A nanobody against a DNA-deoxyinosine glycosylase: reading one interface residue by residue

The target is a DNA-deoxyinosine glycosylase from Bacillaceae, an enzyme of the kind that removes deaminated adenine from DNA. The patch of interest poses a mixed chemical problem. A helix offers Tyr118, Asp119, Thr122 and Arg123; the loop after it offers greasy Val125, Pro126 and Leu127, then acidic Glu129; a strand runs through Tyr132, Ile133 and Ser134; and Glu163 sits nearby on another helix. A binder has to cover oily surface, satisfy polar groups and cope with charges of both signs, all within a small area.

Target sequence: MRIESMKPIVGPEPKLLIVGSMPGAKSLAEQQYYAHPRNHFWMIIGDLFGYPLYEASYQMKQEIMMDHHVAVWDVLKHCEREGSLDQDIRSEVPNDVQSFLERHPHIRTIGCNGRKAYDSLTRHVPLHEEVYISYLPSTSPVPGRNVKTYEQKRDAWKNLFKEAAIIE

The binder is a nanobody, a single antibody domain that reaches its target mainly through three loops, CDR1 to CDR3. Residues are numbered sequentially along each chain, not by an antibody scheme.

Starting binder sequence: QVQLVESGGGLVQAGGSLRLSCGASGTNLEMSSAGWYRQASGKQRELVASITLGGDPYYADSVKGRFTISRDNAKNTVYLQMNSLKPEDTAVYYCKAVIMRGSRHRNYWGQGTQVTVSS

Everything below, structures and outcomes alike, comes from computational models; nothing here has been measured at the bench.

In the starting model, CDR3 does most of the work. Binder Val98 lies against target Thr122, Arg104 reaches Tyr132 and Glu163, His105 meets Tyr118 and Ile133, and Arg106 and Asn107 hydrogen-bond to the backbone of Glu129 and Leu127. Framework residues Tyr37 and Trp109 add contacts at the helix end and the loop. Each round changes one or two binder residues and compares the result with the parent sequence, the best design so far.

The first round makes two substitutions together: Tyr58 to Asp in CDR2 and Arg104 to Phe in CDR3. Tyr58 rests on target Arg123 and His124, while Arg104 lies along Tyr132 and beside Glu163. Honestly, the double mutant looks like a big step backward in the prediction, so the parent sequence stays. Yet Asp58 forms a salt bridge with Arg123, and Phe104 touches Thr109, Tyr132, Ser134, Leu160 and Glu163. These contacts don't explain the loss, and because the two changes arrive together, neither can be blamed alone.

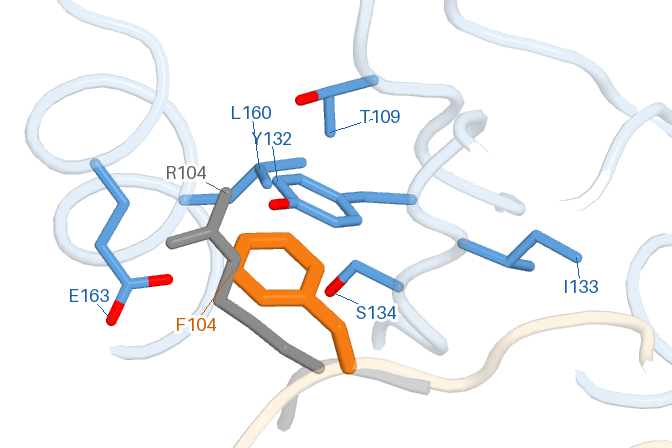
Close-up of Arg104 to Phe near target residues Thr109, Tyr132, Ile133, Ser134, Leu160 and Glu163, with the old side chain gray, the new one orange and the target blue. Throughout, dashed lines are the polar contacts of just the one model drawn; the discussion ignores those that don't recur across predictions.

Next comes Val98 to Ala, also in CDR3. Val98 is a small, branched, greasy residue that sits against target Thr122. Computed Val98 to Ala vs. the parent sequence: strongly negative for binding. The model no longer settles on a reliable placement for the binder, so there are no new contacts to interpret. One plausible inference is that Ala, being smaller, leaves this spot underfilled. The parent sequence is unchanged.

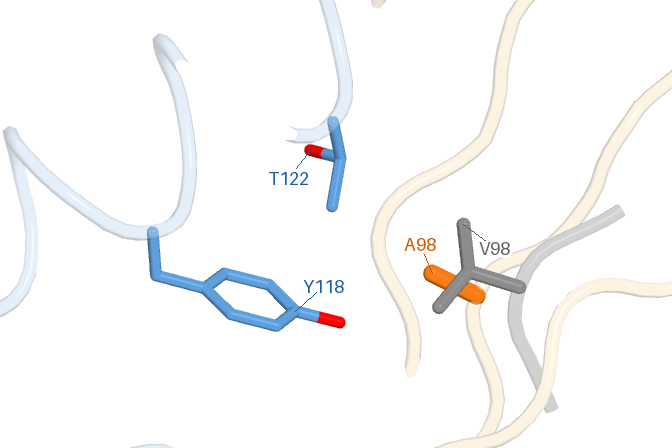
Close-up of Val98 to Ala beside target residues Tyr118 and Thr122.

The third round replaces Asn107 with Phe. Asn107 sits late in CDR3, where its polar side chain hydrogen-bonds to the backbone of target Leu127. Introducing Phe107 into the binder increases its predicted affinity for the target, and this design becomes the new parent sequence. The hydrogen bond is gone, but the ring now touches Thr122, Pro126, Leu127 and Ile133, and binder Tyr37 gains contact with Pro126. His105 loses its packing against Ile133. The likely reason is that a large, nonpolar ring suits this largely greasy patch better than a small amide does.

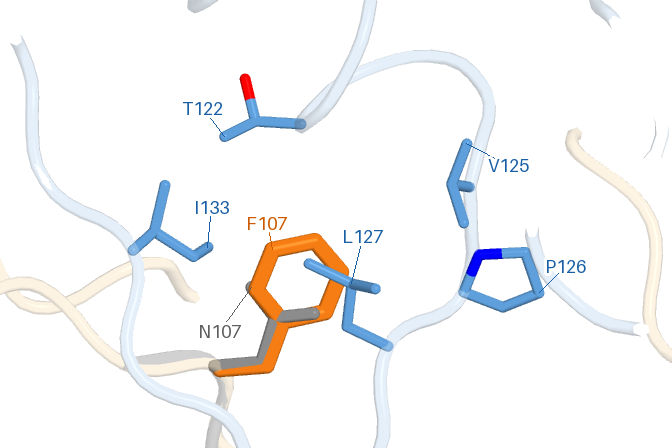
Close-up of Asn107 to Phe among target residues Thr122, Val125, Pro126, Leu127 and Ile133.

Ser103 to Thr follows, a substitution that keeps the hydroxyl and adds a methyl group. In the parent sequence, the backbone of Ser103 hydrogen-bonds to target Ser134. Honestly, the Thr103 mutant looks like a wash in the prediction, and it is not carried forward. The backbone hydrogen bond persists, and Thr103 also hydrogen-bonds to Glu163. That extra contact brings no visible benefit, a useful reminder that counting hydrogen bonds is not the same as predicting affinity.

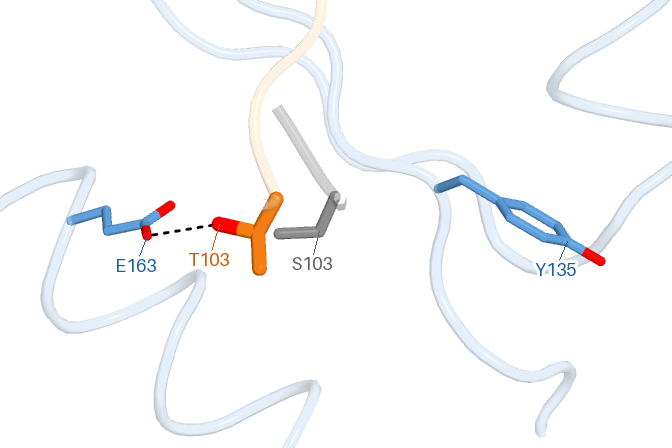
Close-up of Ser103 to Thr near target residues Tyr135 and Glu163.

The next round returns to position 107 and tries Phe107 to Ile, exchanging a flat aromatic ring for a smaller, branched side chain that is still greasy. Phe107 currently spans Thr122, Pro126, Leu127 and Ile133. Computed Phe107 to Ile vs. the parent sequence: negative for binding. Ile107 keeps Leu127 and Ile133 but gives up Thr122 and Pro126, although His105 regains its packing on Ile133. The smaller side chain probably covers too little of the patch. Phe107 stays.

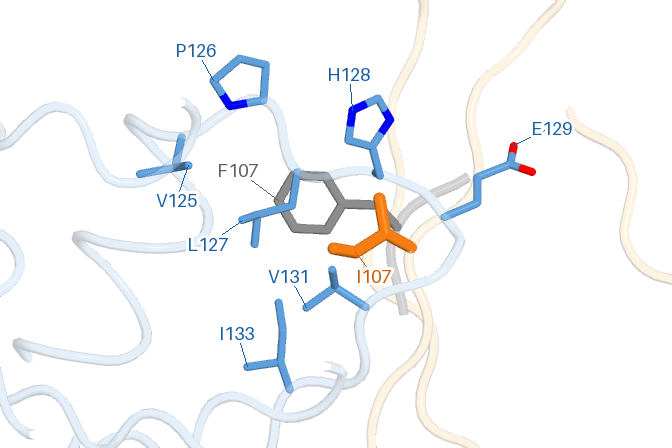
Close-up of Phe107 to Ile with target residues Val125, Pro126, Leu127, His128, Glu129, Val131 and Ile133.

Now Val98 is exchanged for Leu, which is just one carbon larger and equally nonpolar. The old residue still sits against target Thr122. Introducing Leu98 into the binder sharply decreases its predicted affinity for the target. Once again the model finds no dependable binding arrangement, so the contacts can't say why. Since polarity hardly changes, size or shape is the natural suspect. Val98 is retained.

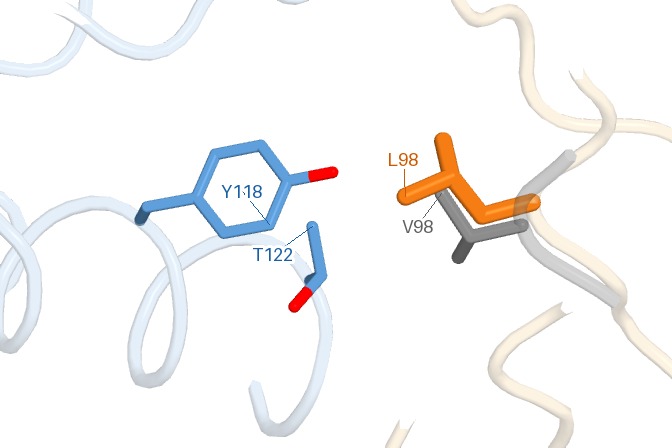
Close-up of Val98 to Leu beside target residues Tyr118 and Thr122.

Two substitutions come together in the following round: Arg104 to His and Phe107 to Val. Arg104 touches Tyr132 and Glu163; Phe107 covers Thr122, Pro126, Leu127 and Ile133. Honestly, the double mutant looks like a wash in the prediction, and the parent sequence stands. His104 keeps both of Arg104's partners and adds hydrogen bonds to Ser134 and Glu163, while Val107 retains only Leu127. Elsewhere, binder Ser33 hydrogen-bonds to Thr122, Thr52 meets Asp119 and Leu53 meets Arg115. Gains may be offsetting losses, but the pair can't be split into separate effects.

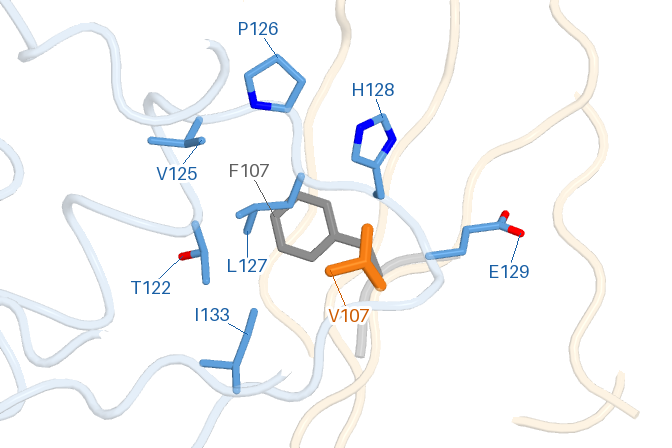
Close-up of Phe107 to Val near target residues Thr122, Val125, Pro126, Leu127, His128, Glu129 and Ile133.

Arg106 to Tyr comes next. Arg106 does two jobs in CDR3: its side chain hydrogen-bonds to the backbone of target Glu129 and also lies against Tyr132. Computed Arg106 to Tyr vs. the parent sequence: strongly negative for binding. The model loses its confident placement, leaving no new contacts to read. Tyr can offer a ring and a hydroxyl, but not Arg's length or positive charge, and that combination may be what the site needs. Arg106 remains.

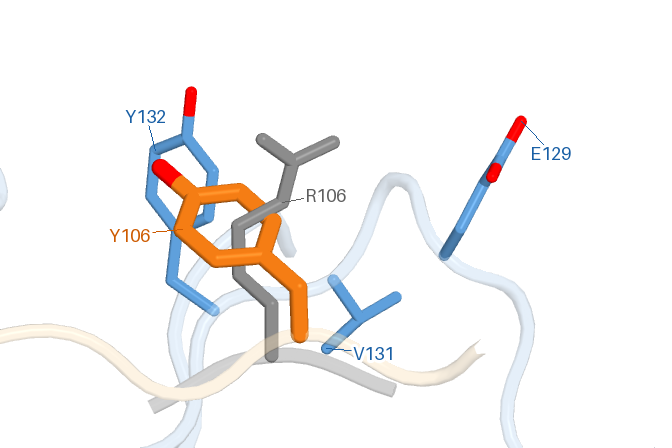
Close-up of Arg106 to Tyr around target residues Glu129, Val131 and Tyr132.

The walk now moves to CDR2 with Ser50 to Gly, which removes a side chain altogether. Ser50 makes only a marginal contact with target Arg123. Introducing Gly50 into the binder decreases its predicted affinity for the target, so the substitution is dropped. The marginal contact vanishes, but the changes elsewhere are more telling: Tyr37 loses its hydrogen bond to the backbone of Thr122, and Tyr58 loses its packing on His124. Gly is the most flexible residue, so a less well-held loop is a reasonable guess.

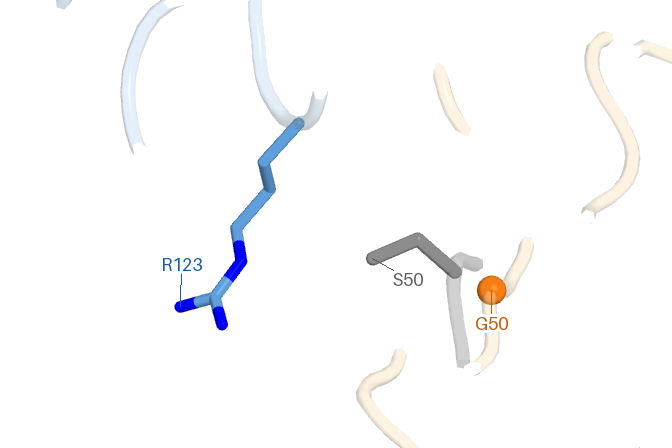
Close-up of Ser50 to Gly beside target residue Arg123.

Position 107 returns with Phe107 to Trp, a larger aromatic in place of the ring that touches Thr122, Pro126, Leu127 and Ile133. Honestly, the Trp107 mutant looks like a big step backward in the prediction. No trustworthy pose emerges, so its contacts are unknown. Trp is just as aromatic as Phe but bulkier, which suggests that the space here is limited. Phe107 stays in the parent sequence.

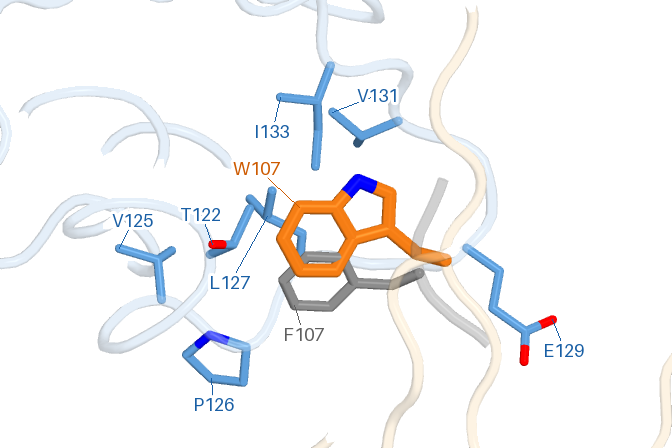
Close-up of Phe107 to Trp, laid onto the earlier design's pose, with target residues Thr122, Val125, Pro126, Leu127, Glu129, Val131 and Ile133.

Val98 to Gly then strips position 98 of its side chain, including the part that touches Thr122. Computed Val98 to Gly vs. the parent sequence: strongly negative for binding. The pose is again unreliable. Gly removes greasy surface and adds backbone freedom, and either could contribute. Val98 remains.

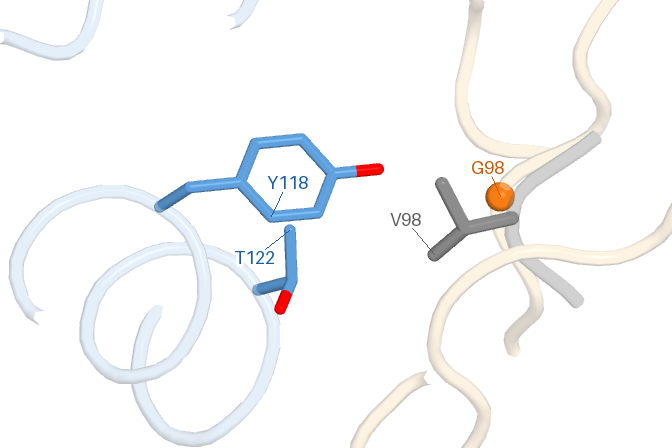
Close-up of Val98 to Gly beside target residues Tyr118 and Thr122.

Ser33 to Asn moves attention to CDR1. In the parent sequence, Ser33 makes no steady contact with the target, though it lies near the helix carrying Asp119 and Thr122. Introducing Asn33 into the binder increases its predicted affinity for the target, and the design becomes the new parent sequence. Asn33 hydrogen-bonds to both Asp119 and Thr122. In CDR3, Val98 gains Tyr118, His105 regains Ile133 and Phe107 gains Val125. A longer polar side chain plausibly reaches partners that Ser does not.

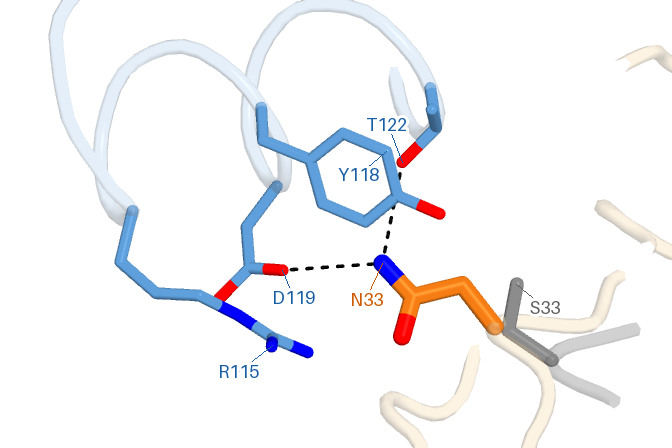
Close-up of Ser33 to Asn near target residues Arg115, Tyr118, Asp119 and Thr122.

Ser103 to Thr is tried again in this new background, where Ser103 hydrogen-bonds to target Glu163. Honestly, the Thr103 mutant looks like a wash once more in the prediction, and the parent sequence holds. Thr103 keeps the Glu163 hydrogen bond, while Val98 loses contact with Tyr118. Both residues carry a hydroxyl, which probably explains why they behave so similarly.

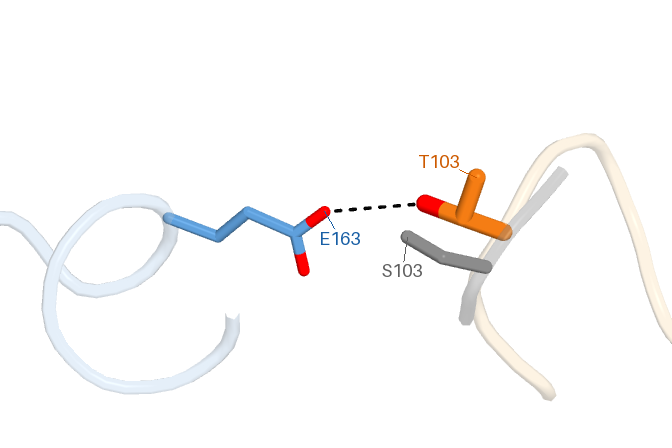
Close-up of Ser103 to Thr beside target residue Glu163.

His105 to Phe tests the middle of CDR3. His105 hydrogen-bonds to Tyr118, packs on Tyr118 and Ile133, and pairs backbone to backbone with Ile133. Computed His105 to Phe vs. the parent sequence: flat for binding. Phe105 loses the side-chain hydrogen bond but keeps the packing and the backbone pairing. Those shared contacts may carry most of this residue's contribution. His105 stays.

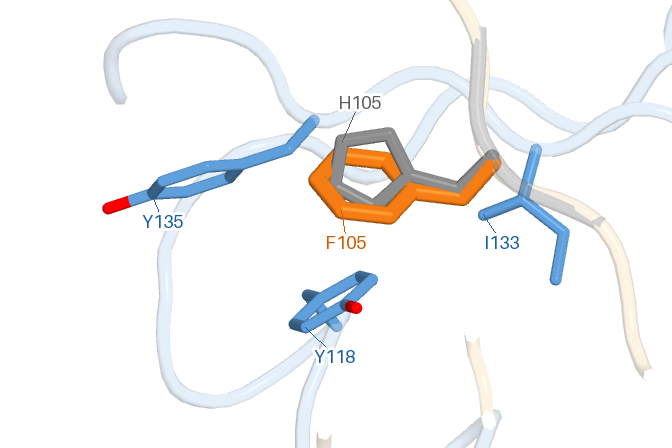
Close-up of His105 to Phe with target residues Tyr118, Ile133 and Tyr135.

Arg104 to Leu swaps a long, charged side chain, in contact with Tyr132 and Glu163, for a shorter greasy one. Introducing Leu104 into the binder leaves its predicted affinity for the target essentially unchanged. Leu104 touches Tyr132 and Ser134 but no longer Glu163, and Val98 loses Tyr118. Evidently the positive charge is not indispensable here, perhaps because nonpolar contact with Tyr132 compensates. The parent sequence keeps Arg104.

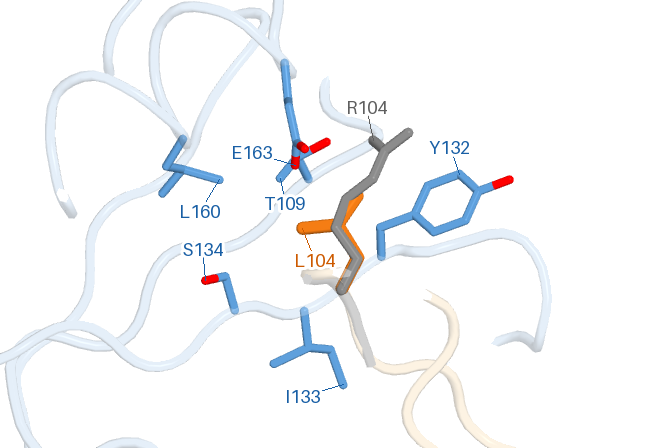
Close-up of Arg104 to Leu near target residues Thr109, Tyr132, Ile133, Ser134, Leu160 and Glu163.

The following round pairs Arg104 to Phe with His105 to Tyr. Arg104 still touches Tyr132 and Glu163, and His105 still has its hydrogen bond to Tyr118, its packing and its backbone pairing. Honestly, the double mutant looks like an improvement in the prediction, and it becomes the parent sequence. Phe104 reaches Thr109, Tyr132, Ile133, Ser134, Leu160 and Glu163. Tyr105 drops the hydrogen bond to Tyr118 but keeps the rest. Phe104's broader contact is a likely contributor, though the pair was never separated in this background.

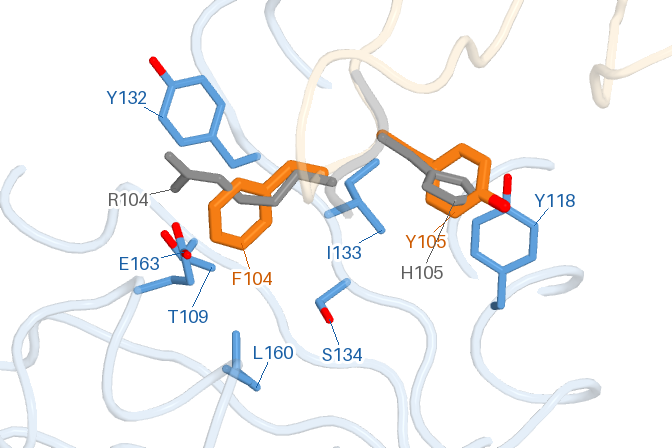
Close-up of Arg104 to Phe and His105 to Tyr with target residues Thr109, Tyr118, Tyr132, Ile133, Ser134, Leu160 and Glu163.

Val98 to Leu is then repeated in the new background, where Val98 touches both Tyr118 and Thr122. Computed Val98 to Leu vs. the parent sequence: strongly negative for binding. This time there are contacts to examine. Leu98 keeps Thr122 and gains Ile133, but loses Tyr118. Tyr37 loses its hydrogen bond to the Thr122 backbone, Phe107 loses Pro126 and Trp109 loses its backbone hydrogen bond to Glu129. New contacts from Ser32, Asn33 and Lys96 don't make up for this. The extra bulk probably disturbs its neighbors. Val98 stays.

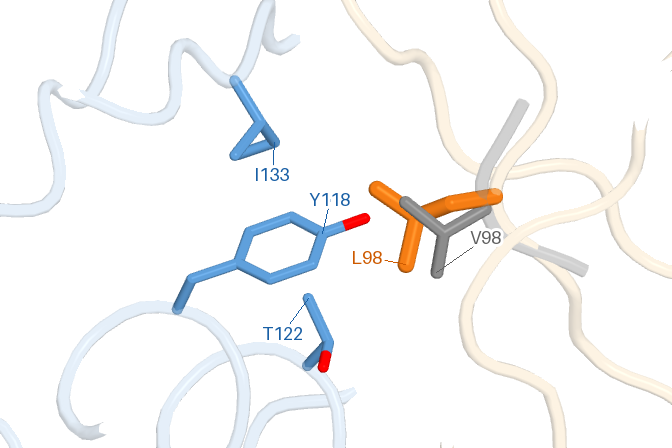
Close-up of Val98 to Leu near target residues Tyr118, Thr122 and Ile133.

The best design overall is therefore the parent sequence from the Phe104 and Tyr105 round. It carries Asn33, Phe104, Tyr105 and Phe107, and its predicted binding is far better than the starting design's.

Final binder sequence: QVQLVESGGGLVQAGGSLRLSCGASGTNLEMSNAGWYRQASGKQRELVASITLGGDPYYADSVKGRFTISRDNAKNTVYLQMNSLKPEDTAVYYCKAVIMRGSFYRFYWGQGTQVTVSS

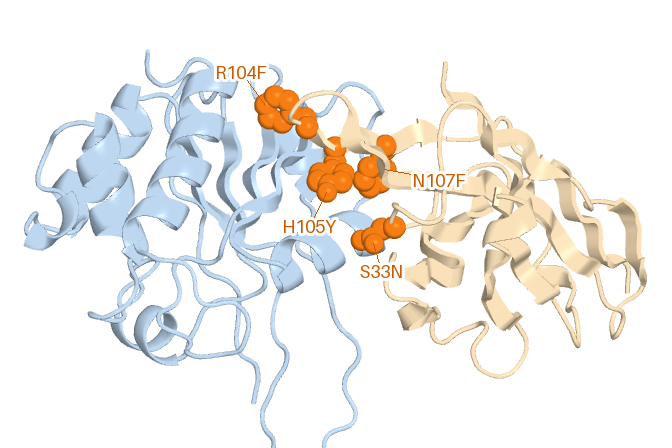
The whole final complex, with the target pale blue, the binder pale orange and the side chains that differ from the start shown as orange spheres.

What does this target want from a binder? The predictions favor a snug, greasy CDR3 with polar contacts at its edges. Position 98 wants Val: Gly, Ala and Leu all fare much worse, so avoid changing its size in either direction. Position 107 favors Phe over Asn, Ile or Trp; Val was only tried alongside His104, where the pair broke even, so its own effect is open. Position 106 favors Arg, whose side chain reaches the Glu129 backbone and Tyr132; Tyr is a poor replacement.

Other positions are more forgiving. At 104, Arg and Leu look equivalent, and Phe does well beside Tyr105 but failed alongside Asp58, so its value can't be separated from its company. At 105, His and Phe perform alike, and Tyr is supported only as part of its pair. Ser and Thr are interchangeable at 103. In CDR1, Asn33 is favored, probably for its hydrogen bonds to Asp119 and Thr122. In CDR2, keep Ser50 rather than Gly, and treat Asp58 with caution, since its one trial went badly despite a salt bridge. The broader lesson is to match size and polarity to each small patch, and never to assume that a new contact will improve the predicted affinity.